A nanobody against a PFL_4695 family protein

The target was an integrating conjugative element protein of the PFL_4695 family, from Gammaproteobacteria.

Target sequence: MLPVNTPELIPGKVTSRSLQLPSIGALFLIGDDPDSRQWLSQHAARLAQLHAVGLVVNVSTIAGLQSLRTLAPDILLSPASGSELARRLQLQHYPVLITESTLTQQPSL

The site drew on a loop running from Leu21 to Ala26, strand residues including Val53, Leu55 and Ser78, the loop residues His51 and Leu76, and helical positions including Arg69, Leu85, Arg88 and Leu89. The binder was a nanobody, a single antibody domain with the variable loops CDR1, CDR2 and CDR3.

Starting nanobody: QLQLVESGGGLVQAGGSMRLSCAASRNGDFFIQGWHRQAPGKQRELVAKIFDSETLYADSVKGRFTISRDNTKNTVYLQMNSLKVEDTAVYYCAAFPLLEIYTYWGQGTQVTVSS

The predicted pose of the binder on its target:
């Protein structure tokens, strides 16, 4: 249901860090801003290979969401609040990929 | 704790249909749910995912399989049509509650497609 707002998160730099989560899939957070769009385009093939699910945590319009889906048509992108995740993981910024062992803005490094 | 119980597997003739069910012990809101399968001697692979109203399918099953969810019963379904011998596998349902950042798996149900 749009709009989706996550006041805890804004676009910005995310420093990579290790995680030790029990068995999880790959999850990434983005918004509808230009930095999120560029990041999604750059990493779409790797994110699809990981079978990652994307949460669009700040998005105001259906057109904005559909524009993001056009950038990555093979990836599930769902608008959802990221507030609980941001609090649990102490996140302030997106884009970011979250796996069982890593929280990173650079999934291919 | 989350418990997942699969049902609906069995033997089916090629070209046939089968519906798998995965009942969850609690509400599936904010759950990424899906189905994976493992054929003998192969690694477990994604079949389908559902989150909210959005779905994703592996290329090998697009157009033949449909994932759906009934929130009133906390149950996720996989409708499998036009089944092929290569669909033979143990099918596992999975749930990933976003707030727990942990994947729960069912015990698996065998699907065997005969020629």
């Amino acid at each position: 249901m749009l709009p989706v707002n996550t006041p805890e998160l804004i676009p910005g730099k995310v420093t990579s860090r290790s995680l030790q989560l029990p068995s999880i899939g790959a999850l990434f957070l983005i918004g509808d801003d230009p930095d999120s769009r560029q990041w999604l385009s750059q990493h779409a093939a790797r994110l699809a290979q990981l079978h990652a699910v994307g949460l669009v945590v700040n998005v105001s319009t259906i057109a904005g969401l559909q524009s993001l889906r056009t950038l990555a048509p093979d990836i599930l992108l769902s608008p959802a609040s990221g507030s609980e995740l941001a609090r649990r993981l102490q996140l302030q910024h997106y884009p970011v990929l979250i796996t069982e062992s890593t929280l990173t803005q650079q999934p291919s490094l | 704790q989350l418990q997942l119980v699969e049902s609906g597997g069995g033997l089916v003739q090629a070209g046939g249909s089968m519906r798998l069910s995965c009942a969850a012990s609690r509400n599936g809101d904010f759950f990424i749910q899906g189905w994976h399968r493992q054929a003998p001697g192969k690694q477990r692979e994604l079949v389908a995912k559902i989150f909210d109203s959005e779905t994703l399918y592996a290329d090998s099953v697009k157009g033949r399989f449909t994932i759906s969810r009934d929130n009133t019963k906390n149950t996720v379904y996989l409708q499998m049509n036009s089944l092929k011998v290569e669909d033979t596998a143990v099918y596992y349902c999975a749930a990933f509650p976003l707030l727990e950042i942990y994947t729960y798996w069912g015990q698996g149900t065998q699907v065997t497609v005969s020629s």

Both chains are numbered sequentially, without an antibody numbering scheme. Every structure and every effect on binding was predicted by computer, and none was measured. In each trial, a script made one or more replacements in the best nanobody so far, called the incumbent.

1. Thr103Tyr put a large aromatic side chain into CDR3. The starting design had no reliable placement on the target, so the threonine had no identifiable partners. The replacement was expected to leave affinity about the same, and the starting design stayed. The variant could not be placed reliably either.

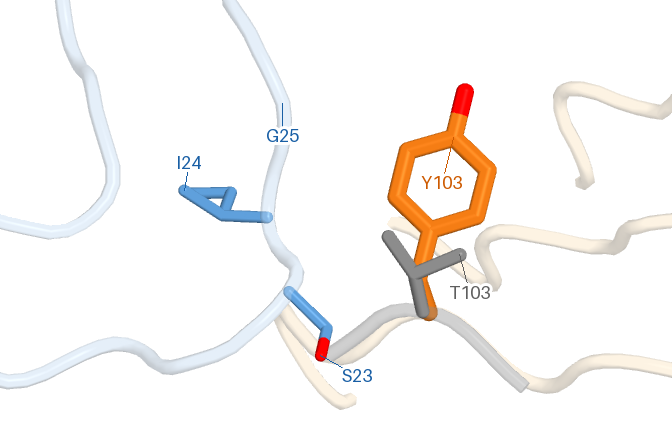
Thr103Tyr near target Ser23, Ile24 and Gly25, with the old side chain in gray, the new one in orange and target residues in blue. The close-ups each come from a single predicted structure, whose polar contacts are dashed; some don't hold up in repeat predictions, and the text doesn't count them.

2. Leu99Asp exchanged a hydrophobic CDR3 residue, also without assignable contacts, for a short acidic one. This was expected to enhance affinity greatly, and the variant became the incumbent. Asp99 formed a backbone hydrogen bond with target Arg88. A negative charge may also have suited the surroundings of that arginine better than leucine did.

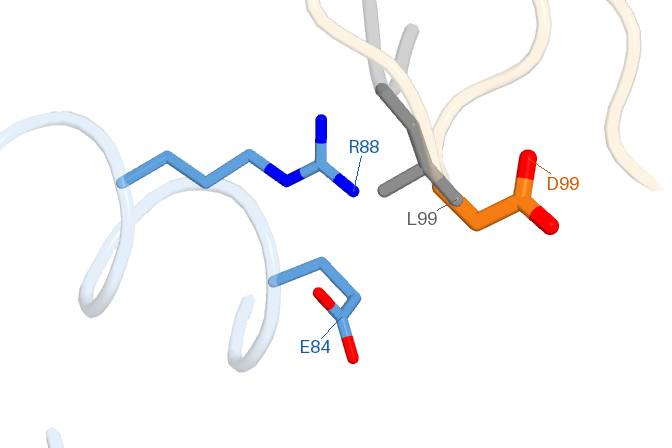
Leu99Asp beside target Glu84 and Arg88.

3. Phe30Asn replaced a CDR1 ring that had no consistent contact with the target. Expected to enhance affinity, it was carried forward. The asparagine found no regular partner either, so the contacts did not explain the gain.

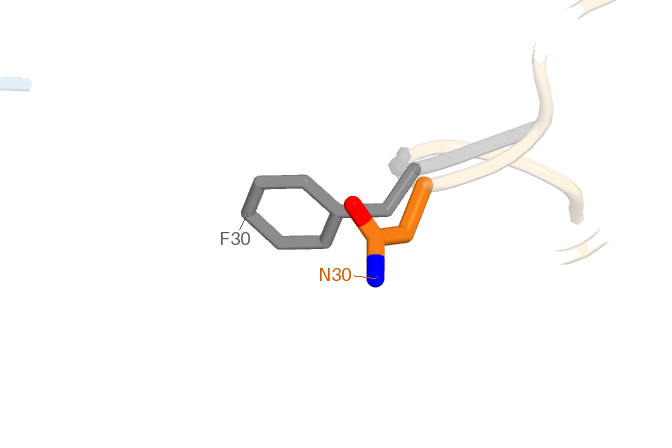
Phe30Asn, with no target residue near enough to draw.

4. Leu98Val shortened a CDR3 side chain that rested against target Leu55. A large reduction in affinity was expected, and the leucine stayed. Val98 touched both Leu55 and Leu85, but the nanobody's Leu56 lost its contact with target His51. Seating a shorter side chain may have shifted the binder at the expense of another part of the interface.

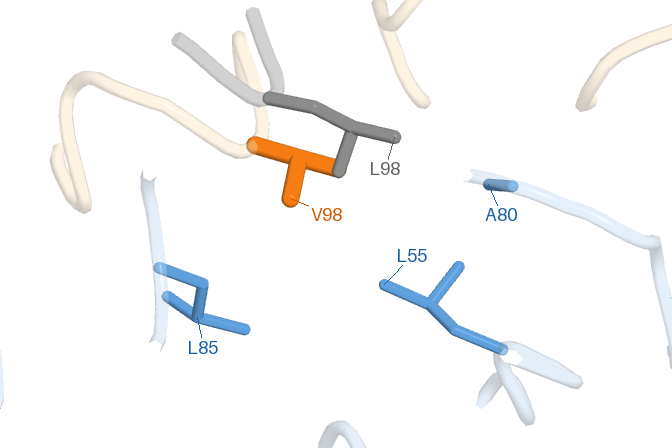
Leu98Val among target Leu55, Ala80 and Leu85.

5. Phe51Met, Leu56Tyr and Asp99Pro came together. In CDR2, Phe51 had lain against target Leu55, Leu76, Ser78 and Ala80, and Leu56 against His51 and Leu76, while Asp99 had made its backbone bond to Arg88. The set was expected to reduce affinity sharply and was dropped. No dependable binding geometry remained. Losing the broad phenylalanine ring or constraining the backbone with proline could have contributed, but the effects were not separated.

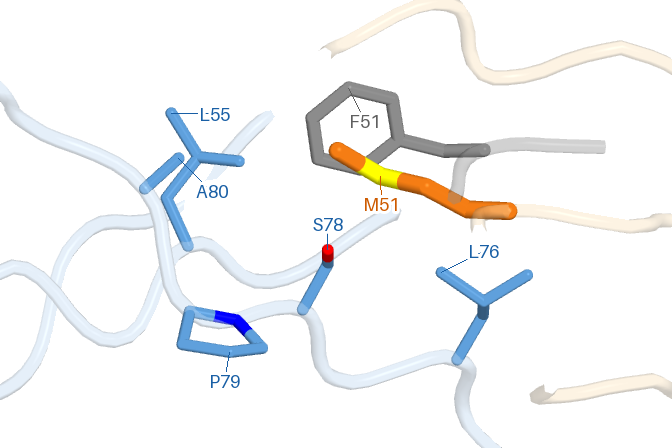
Phe51Met with target Leu55, Leu76, Ser78, Pro79 and Ala80.

6. Phe96Glu put an acid in place of a CDR3 ring that leaned on target Ile24. The replacement was expected to enhance affinity and joined the incumbent. Glu96 kept the Ile24 contact and added a hydrogen bond to the backbone of Gly25. Glutamate probably suited this loop because its carbon stem could meet a hydrophobic side chain while its tip accepted a hydrogen bond.

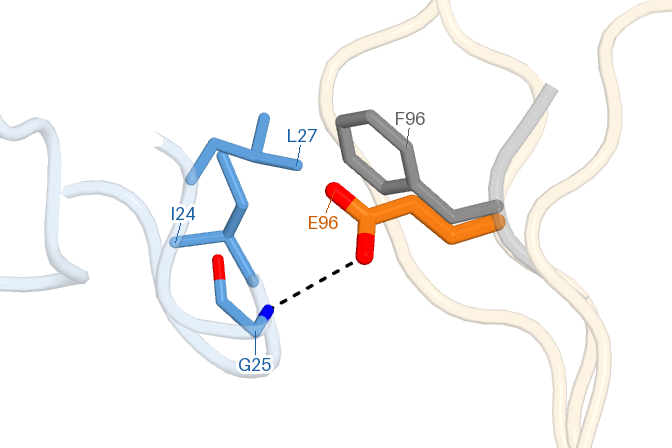
Phe96Glu beside target Ile24, Gly25 and Leu27.

7. Glu96Phe, Leu98Ile, Ile101Leu and Thr103Ala reworked CDR3. Glu96 had engaged target Ile24 and Gly25; Leu98 had met Leu55; Ile101 had nestled among Leu21, Ile24, Leu85, Arg88 and Leu89; and Thr103 had bonded to the Ser23 backbone. The combination was expected to reduce affinity and was not kept. Phe96 lay against Ile24 and Leu27, Leu101 retained only the helical partners, and Ile98 and Ala103 merely grazed the target. The lost hydrogen bonds to Gly25 and Ser23 were a plausible cost, especially as Glu96Phe undid the previous gain.

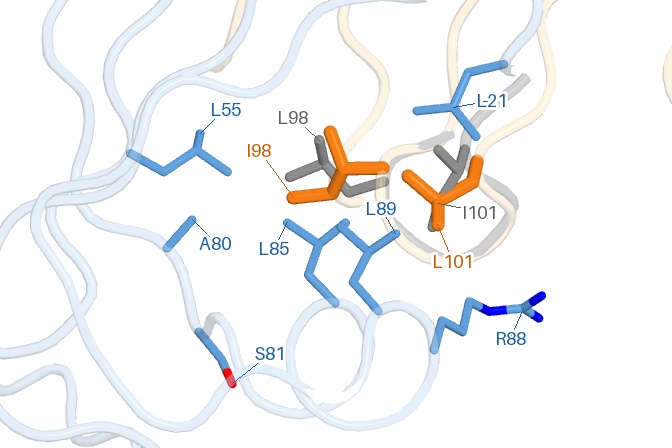
Ile101Leu and Leu98Ile with target residues including Leu21, Leu55, Leu85 and Arg88.

8. Asp52Gln, Leu98Ile and Tyr102Ala spanned CDR2 and CDR3. Asp52 had hydrogen-bonded to target Ser78, Leu98 had touched Leu55, and Tyr102 had brushed Pro22. An enhancement in affinity was expected, and all three were adopted. Gln52 bonded to the Pro79 backbone, Ile98 reached Leu85 as well as Leu55, and Ala102 skimmed Ile24. Glutamine's longer reach or the added hydrophobic contact may have helped, though no replacement could be credited individually.

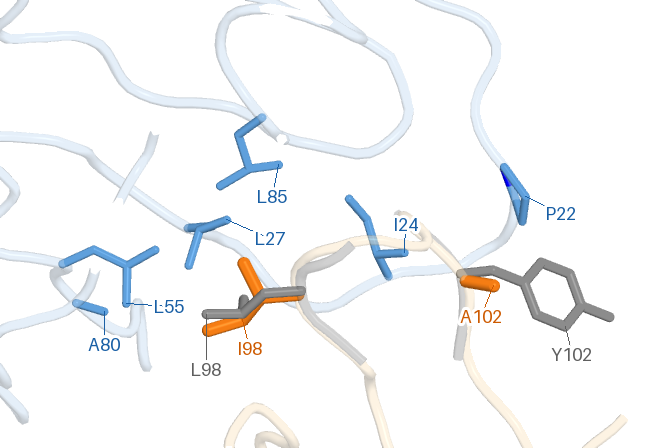
Leu98Ile and Tyr102Ala with target residues including Pro22, Ile24, Leu55 and Leu85.

9. Glu100Thr removed a CDR3 acid that only lightly touched target Arg88. It was expected to reduce affinity, so the glutamate remained. Thr100 made a similarly faint contact, while the binder's Thr103 settled against Ser23 and its Ile98 lost Leu85. Opposite charges attract without close packing, so the acid may have contributed more than its light touch suggested.

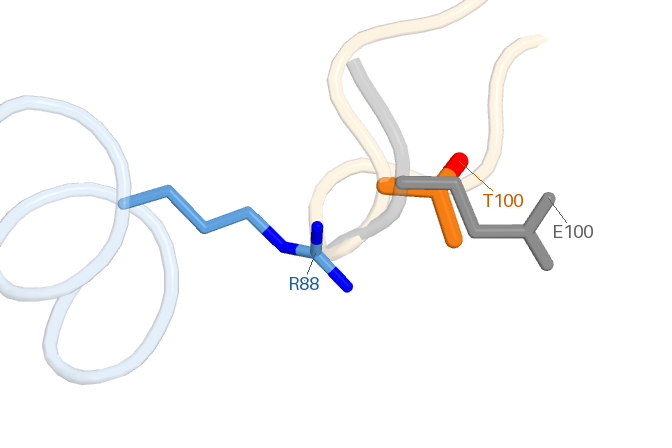
Glu100Thr next to target Arg88.

10. Glu54Arg reversed the charge of a CDR2 residue that lay along target Arg69 and Leu76 and formed a salt bridge with the former. Little change in affinity was expected, and the incumbent stood. Arg54 kept both packing partners despite bringing like charges together, and the binder's Gln52 gained a hydrogen bond to Ser78. Perhaps that bond compensated, or the salt bridge had been worth little.

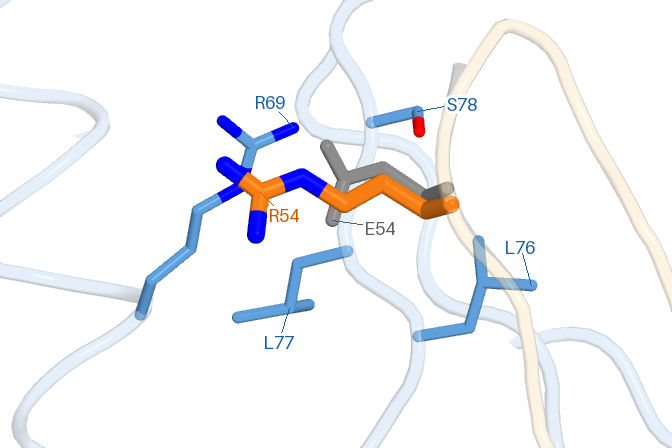
Glu54Arg beside target Arg69, Leu76, Leu77 and Ser78.

11. Glu54Tyr replaced the same salt-bridging glutamate with an aromatic residue. This was expected to reduce affinity substantially and was discarded. Tyr54 hydrogen-bonded to target Arg69 and also contacted Leu76, Ser78 and Pro79. Elsewhere in the binder, Gln52 gained a bond to Ser78 and Ile98 lost Leu85. The local contacts did not explain such a fall, though a rigid ring may have disturbed the overall fit.

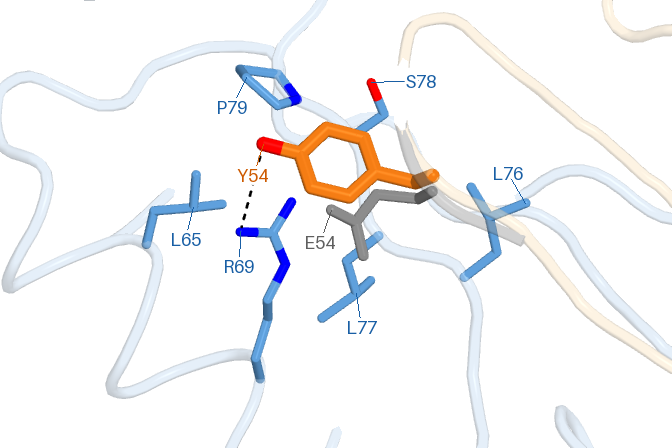
Glu54Tyr with target residues including Arg69, Leu76, Ser78 and Pro79.

12. Gln52Thr, Glu96Phe, Ala102Gly and Thr103Pro were tried as a group. Gln52 and Thr103 had bonded to the target backbone at Pro79 and Ser23 respectively, while Glu96 and, more faintly, Ala102 had touched Ile24. Affinity was expected to be greatly reduced, and the incumbent was retained. The variant had no trustworthy position on the target. Removing hydrogen-bonding groups may have mattered, as may reshaping CDR3 with adjacent glycine and proline.

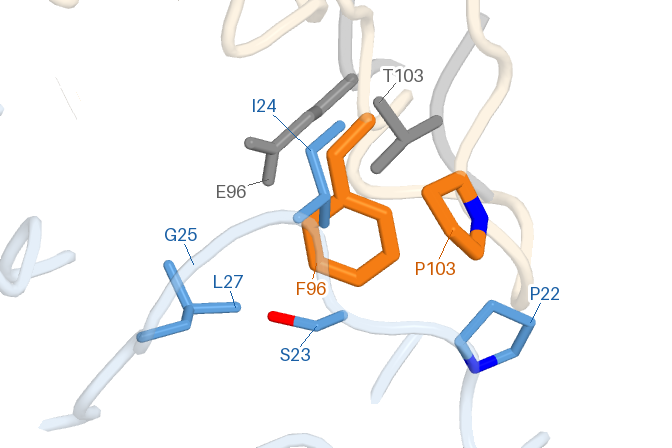
Thr103Pro and Glu96Phe near target Pro22, Ser23, Ile24, Gly25 and Leu27.

13. Ile101Leu moved the branch point of a side chain surrounded by target Leu21, Leu85, Arg88 and Leu89. With affinity expected to hold roughly steady, the isoleucine stayed. Leu101 met the same partners, and the binder's Ala102 gained contact with Pro22. This largely hydrophobic patch apparently accepted either shape.

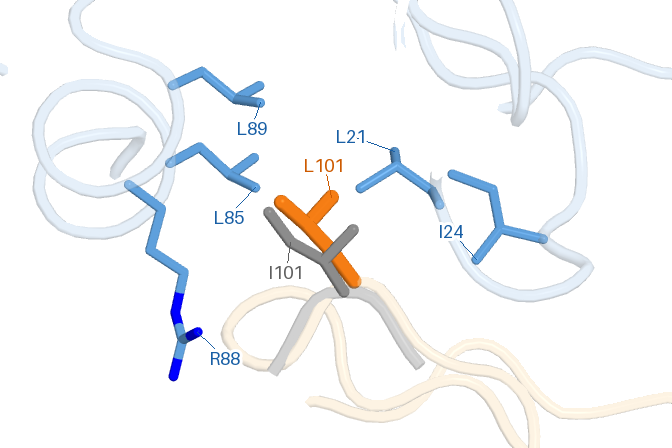
Ile101Leu among target Leu21, Ile24, Leu85, Arg88 and Leu89.

14. Ile32Thr, Phe51Leu and Thr55Pro altered CDR1 and CDR2. Ile32 had rested on target Val53, Phe51 had covered Leu55, Leu76, Ser78 and Ala80, and Thr55 had just reached Leu76. The trio was expected to reduce affinity severely and was set aside. The complex could no longer be modelled with confidence. Poorer hydrophobic coverage was a possible cause, although the proline might also have distorted CDR2.

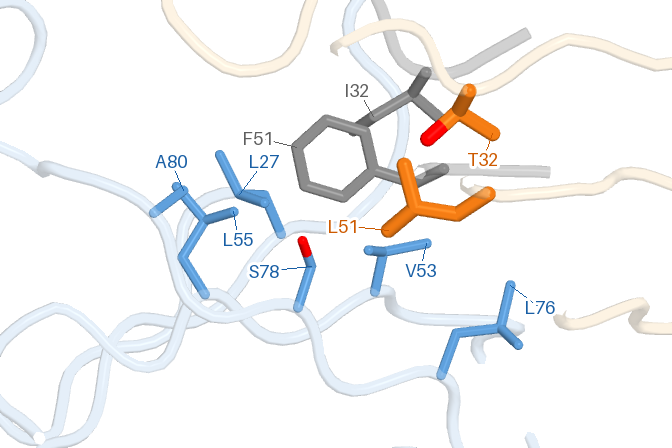
Phe51Leu and Ile32Thr with target residues including Val53, Leu55, Leu76 and Ala80.

15. Glu54Trp placed the largest aromatic side chain where glutamate had met target Arg69 and Leu76. A steep reduction in affinity was expected, so Glu54 remained. No reliable arrangement of the two proteins emerged. Together with the tyrosine result, this suggested that the position tolerated flexible chains much better than bulky rings.

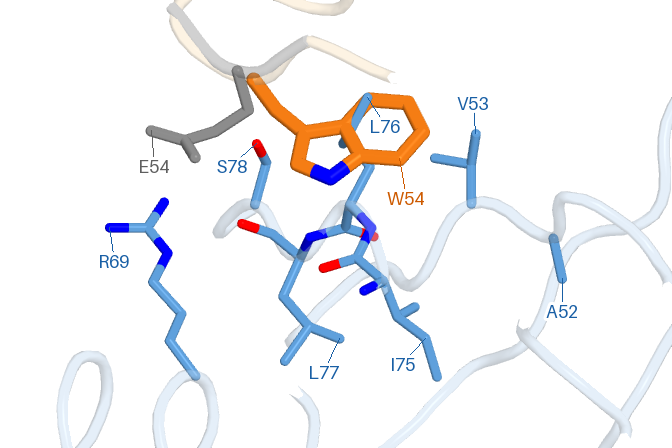
Glu54Trp overlaid on the incumbent's pose, with target residues including Arg69, Leu76 and Ser78.

16. Gln52Ser shortened the CDR2 side chain that bonded to the backbone of target Pro79. The replacement was expected to reduce affinity and was not adopted. Ser52 made only glancing contact with Ser78. Although serine can form hydrogen bonds, it was probably too short to make this one.

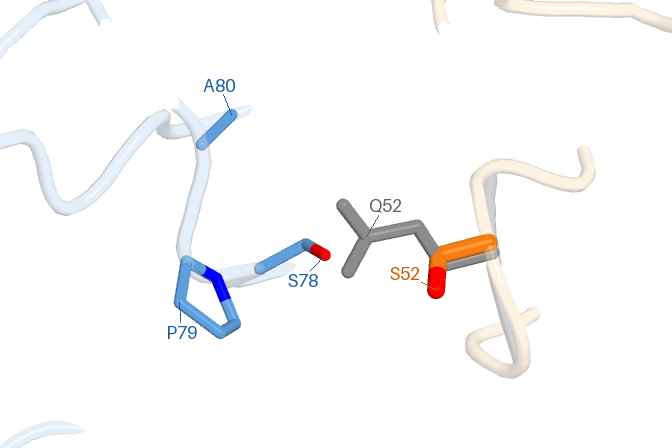
Gln52Ser beside target Ser78, Pro79 and Ala80.

17. Glu54Trp, Glu96Tyr, Ile101Glu and Ala102Ile were combined. Glu54 had engaged target Arg69 and Leu76, Glu96 and more weakly Ala102 had met Ile24, and Ile101 had occupied the patch around Leu85 and Leu89. Together they were expected to reduce affinity greatly, and none was kept. The binder's placement became uncertain. Trp54 had already been damaging alone, and a charge among the target's leucines may have added to the cost.

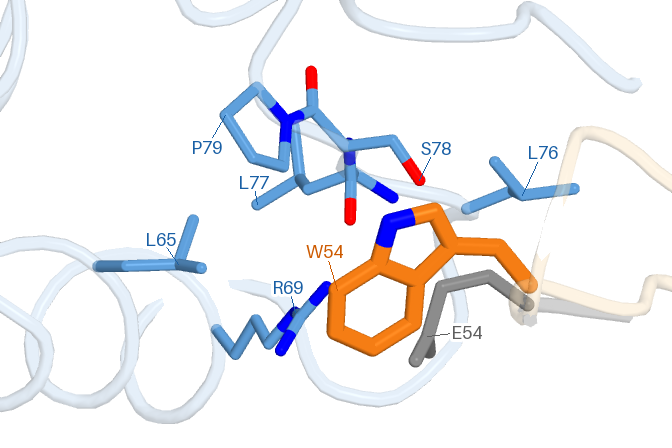
Glu54Trp superimposed on the incumbent's pose, near target residues including Leu65, Arg69, Leu76 and Pro79.

18. Gly28Thr, Glu54Arg, Pro97Asp and Ile101Leu involved all three loops. Gly28 and Pro97 had lacked persistent target contacts, Glu54 had paired with Arg69, and Ile101 had sat among Leu21, Leu85, Arg88 and Leu89. This set was expected to enhance affinity and became the incumbent. Arg54 lay against Arg69 and Leu76, Leu101 kept the isoleucine's partners, and the binder's Ile98 lost Leu85. Thr28 and Asp97 found no lasting partners, so the contacts left the gain unexplained. Since the other two replacements had each been neutral alone, an indirect effect on loop shape or a combined effect was possible.

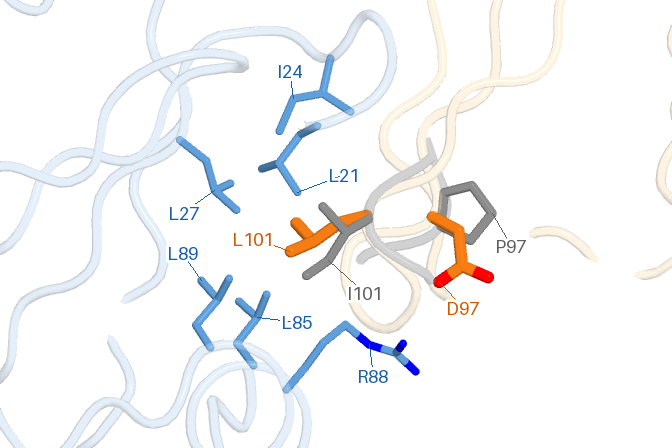
Ile101Leu and Pro97Asp with target residues including Leu21, Leu85, Arg88 and Leu89.

19. Thr103Ala removed the hydroxyl from a CDR3 residue that hydrogen-bonded to the backbone of target Ser23. Affinity was expected to be essentially unchanged, and the threonine stayed. Ala103 rested against Ser23 without the bond, suggesting that this interaction was dispensable.

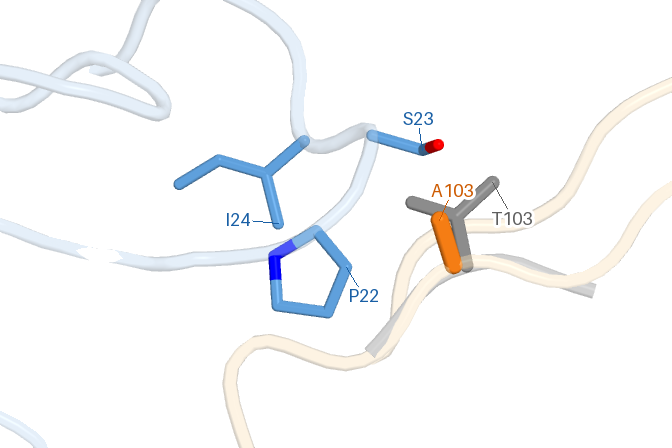
Thr103Ala near target Pro22, Ser23 and Ile24.

The best design overall came from trial 18. It carried Gly28Thr, Phe30Asn, Asp52Gln, Glu54Arg, Phe96Glu, Pro97Asp, Leu98Ile, Leu99Asp, Ile101Leu and Tyr102Ala. Its interface was modelled with confidence, and its predicted affinity far exceeded that of the starting design.

Final nanobody: QLQLVESGGGLVQAGGSMRLSCAASRNTDNFIQGWHRQAPGKQRELVAKIFQSRTLYADSVKGRFTISRDNTKNTVYLQMNSLKVEDTAVYYCAAEDIDELATYWGQGTQVTVSS

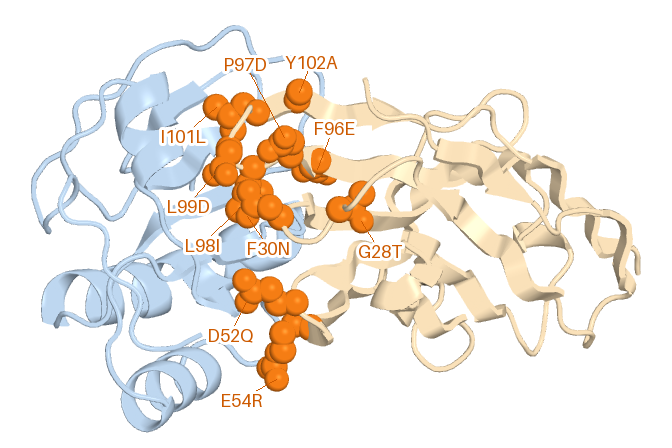
The final complex, with the target in pale blue, the binder in pale orange and side chains that differ from the start as orange spheres.

Against this target, the predictions favored hydrophobic contacts supported by well-placed polar groups. Binder Phe51 covered target Leu55 and Leu76, Ile32 met Val53, and Leu56 lay against His51 and Leu76, though these positions were changed only in groups. Leucine or isoleucine served at position 98, against Leu55, and at 101, among Leu21, Leu85 and Leu89. The binder's Leu46 and Lys49 also engaged His51 but were never varied.

Among polar residues, the predictions favored acids in CDR3: Glu96 bonding to the target's Gly25 backbone, Asp99 touching Glu84 and making a backbone bond with Arg88, and Glu100 forming a salt bridge with Arg88 in the final model. Position 52 did better with glutamine, which reached the Pro79 backbone, than with serine. Position 54 accepted a long, flexible chain of either charge, and 103 tolerated alanine.

The predictions disfavored aromatic rings at 54, phenylalanine at 30 or 96, valine at 98, leucine at 99 and threonine at 100. Every combination that introduced a proline or replaced Phe51 also fared much worse, although the blame could not be assigned to those replacements alone.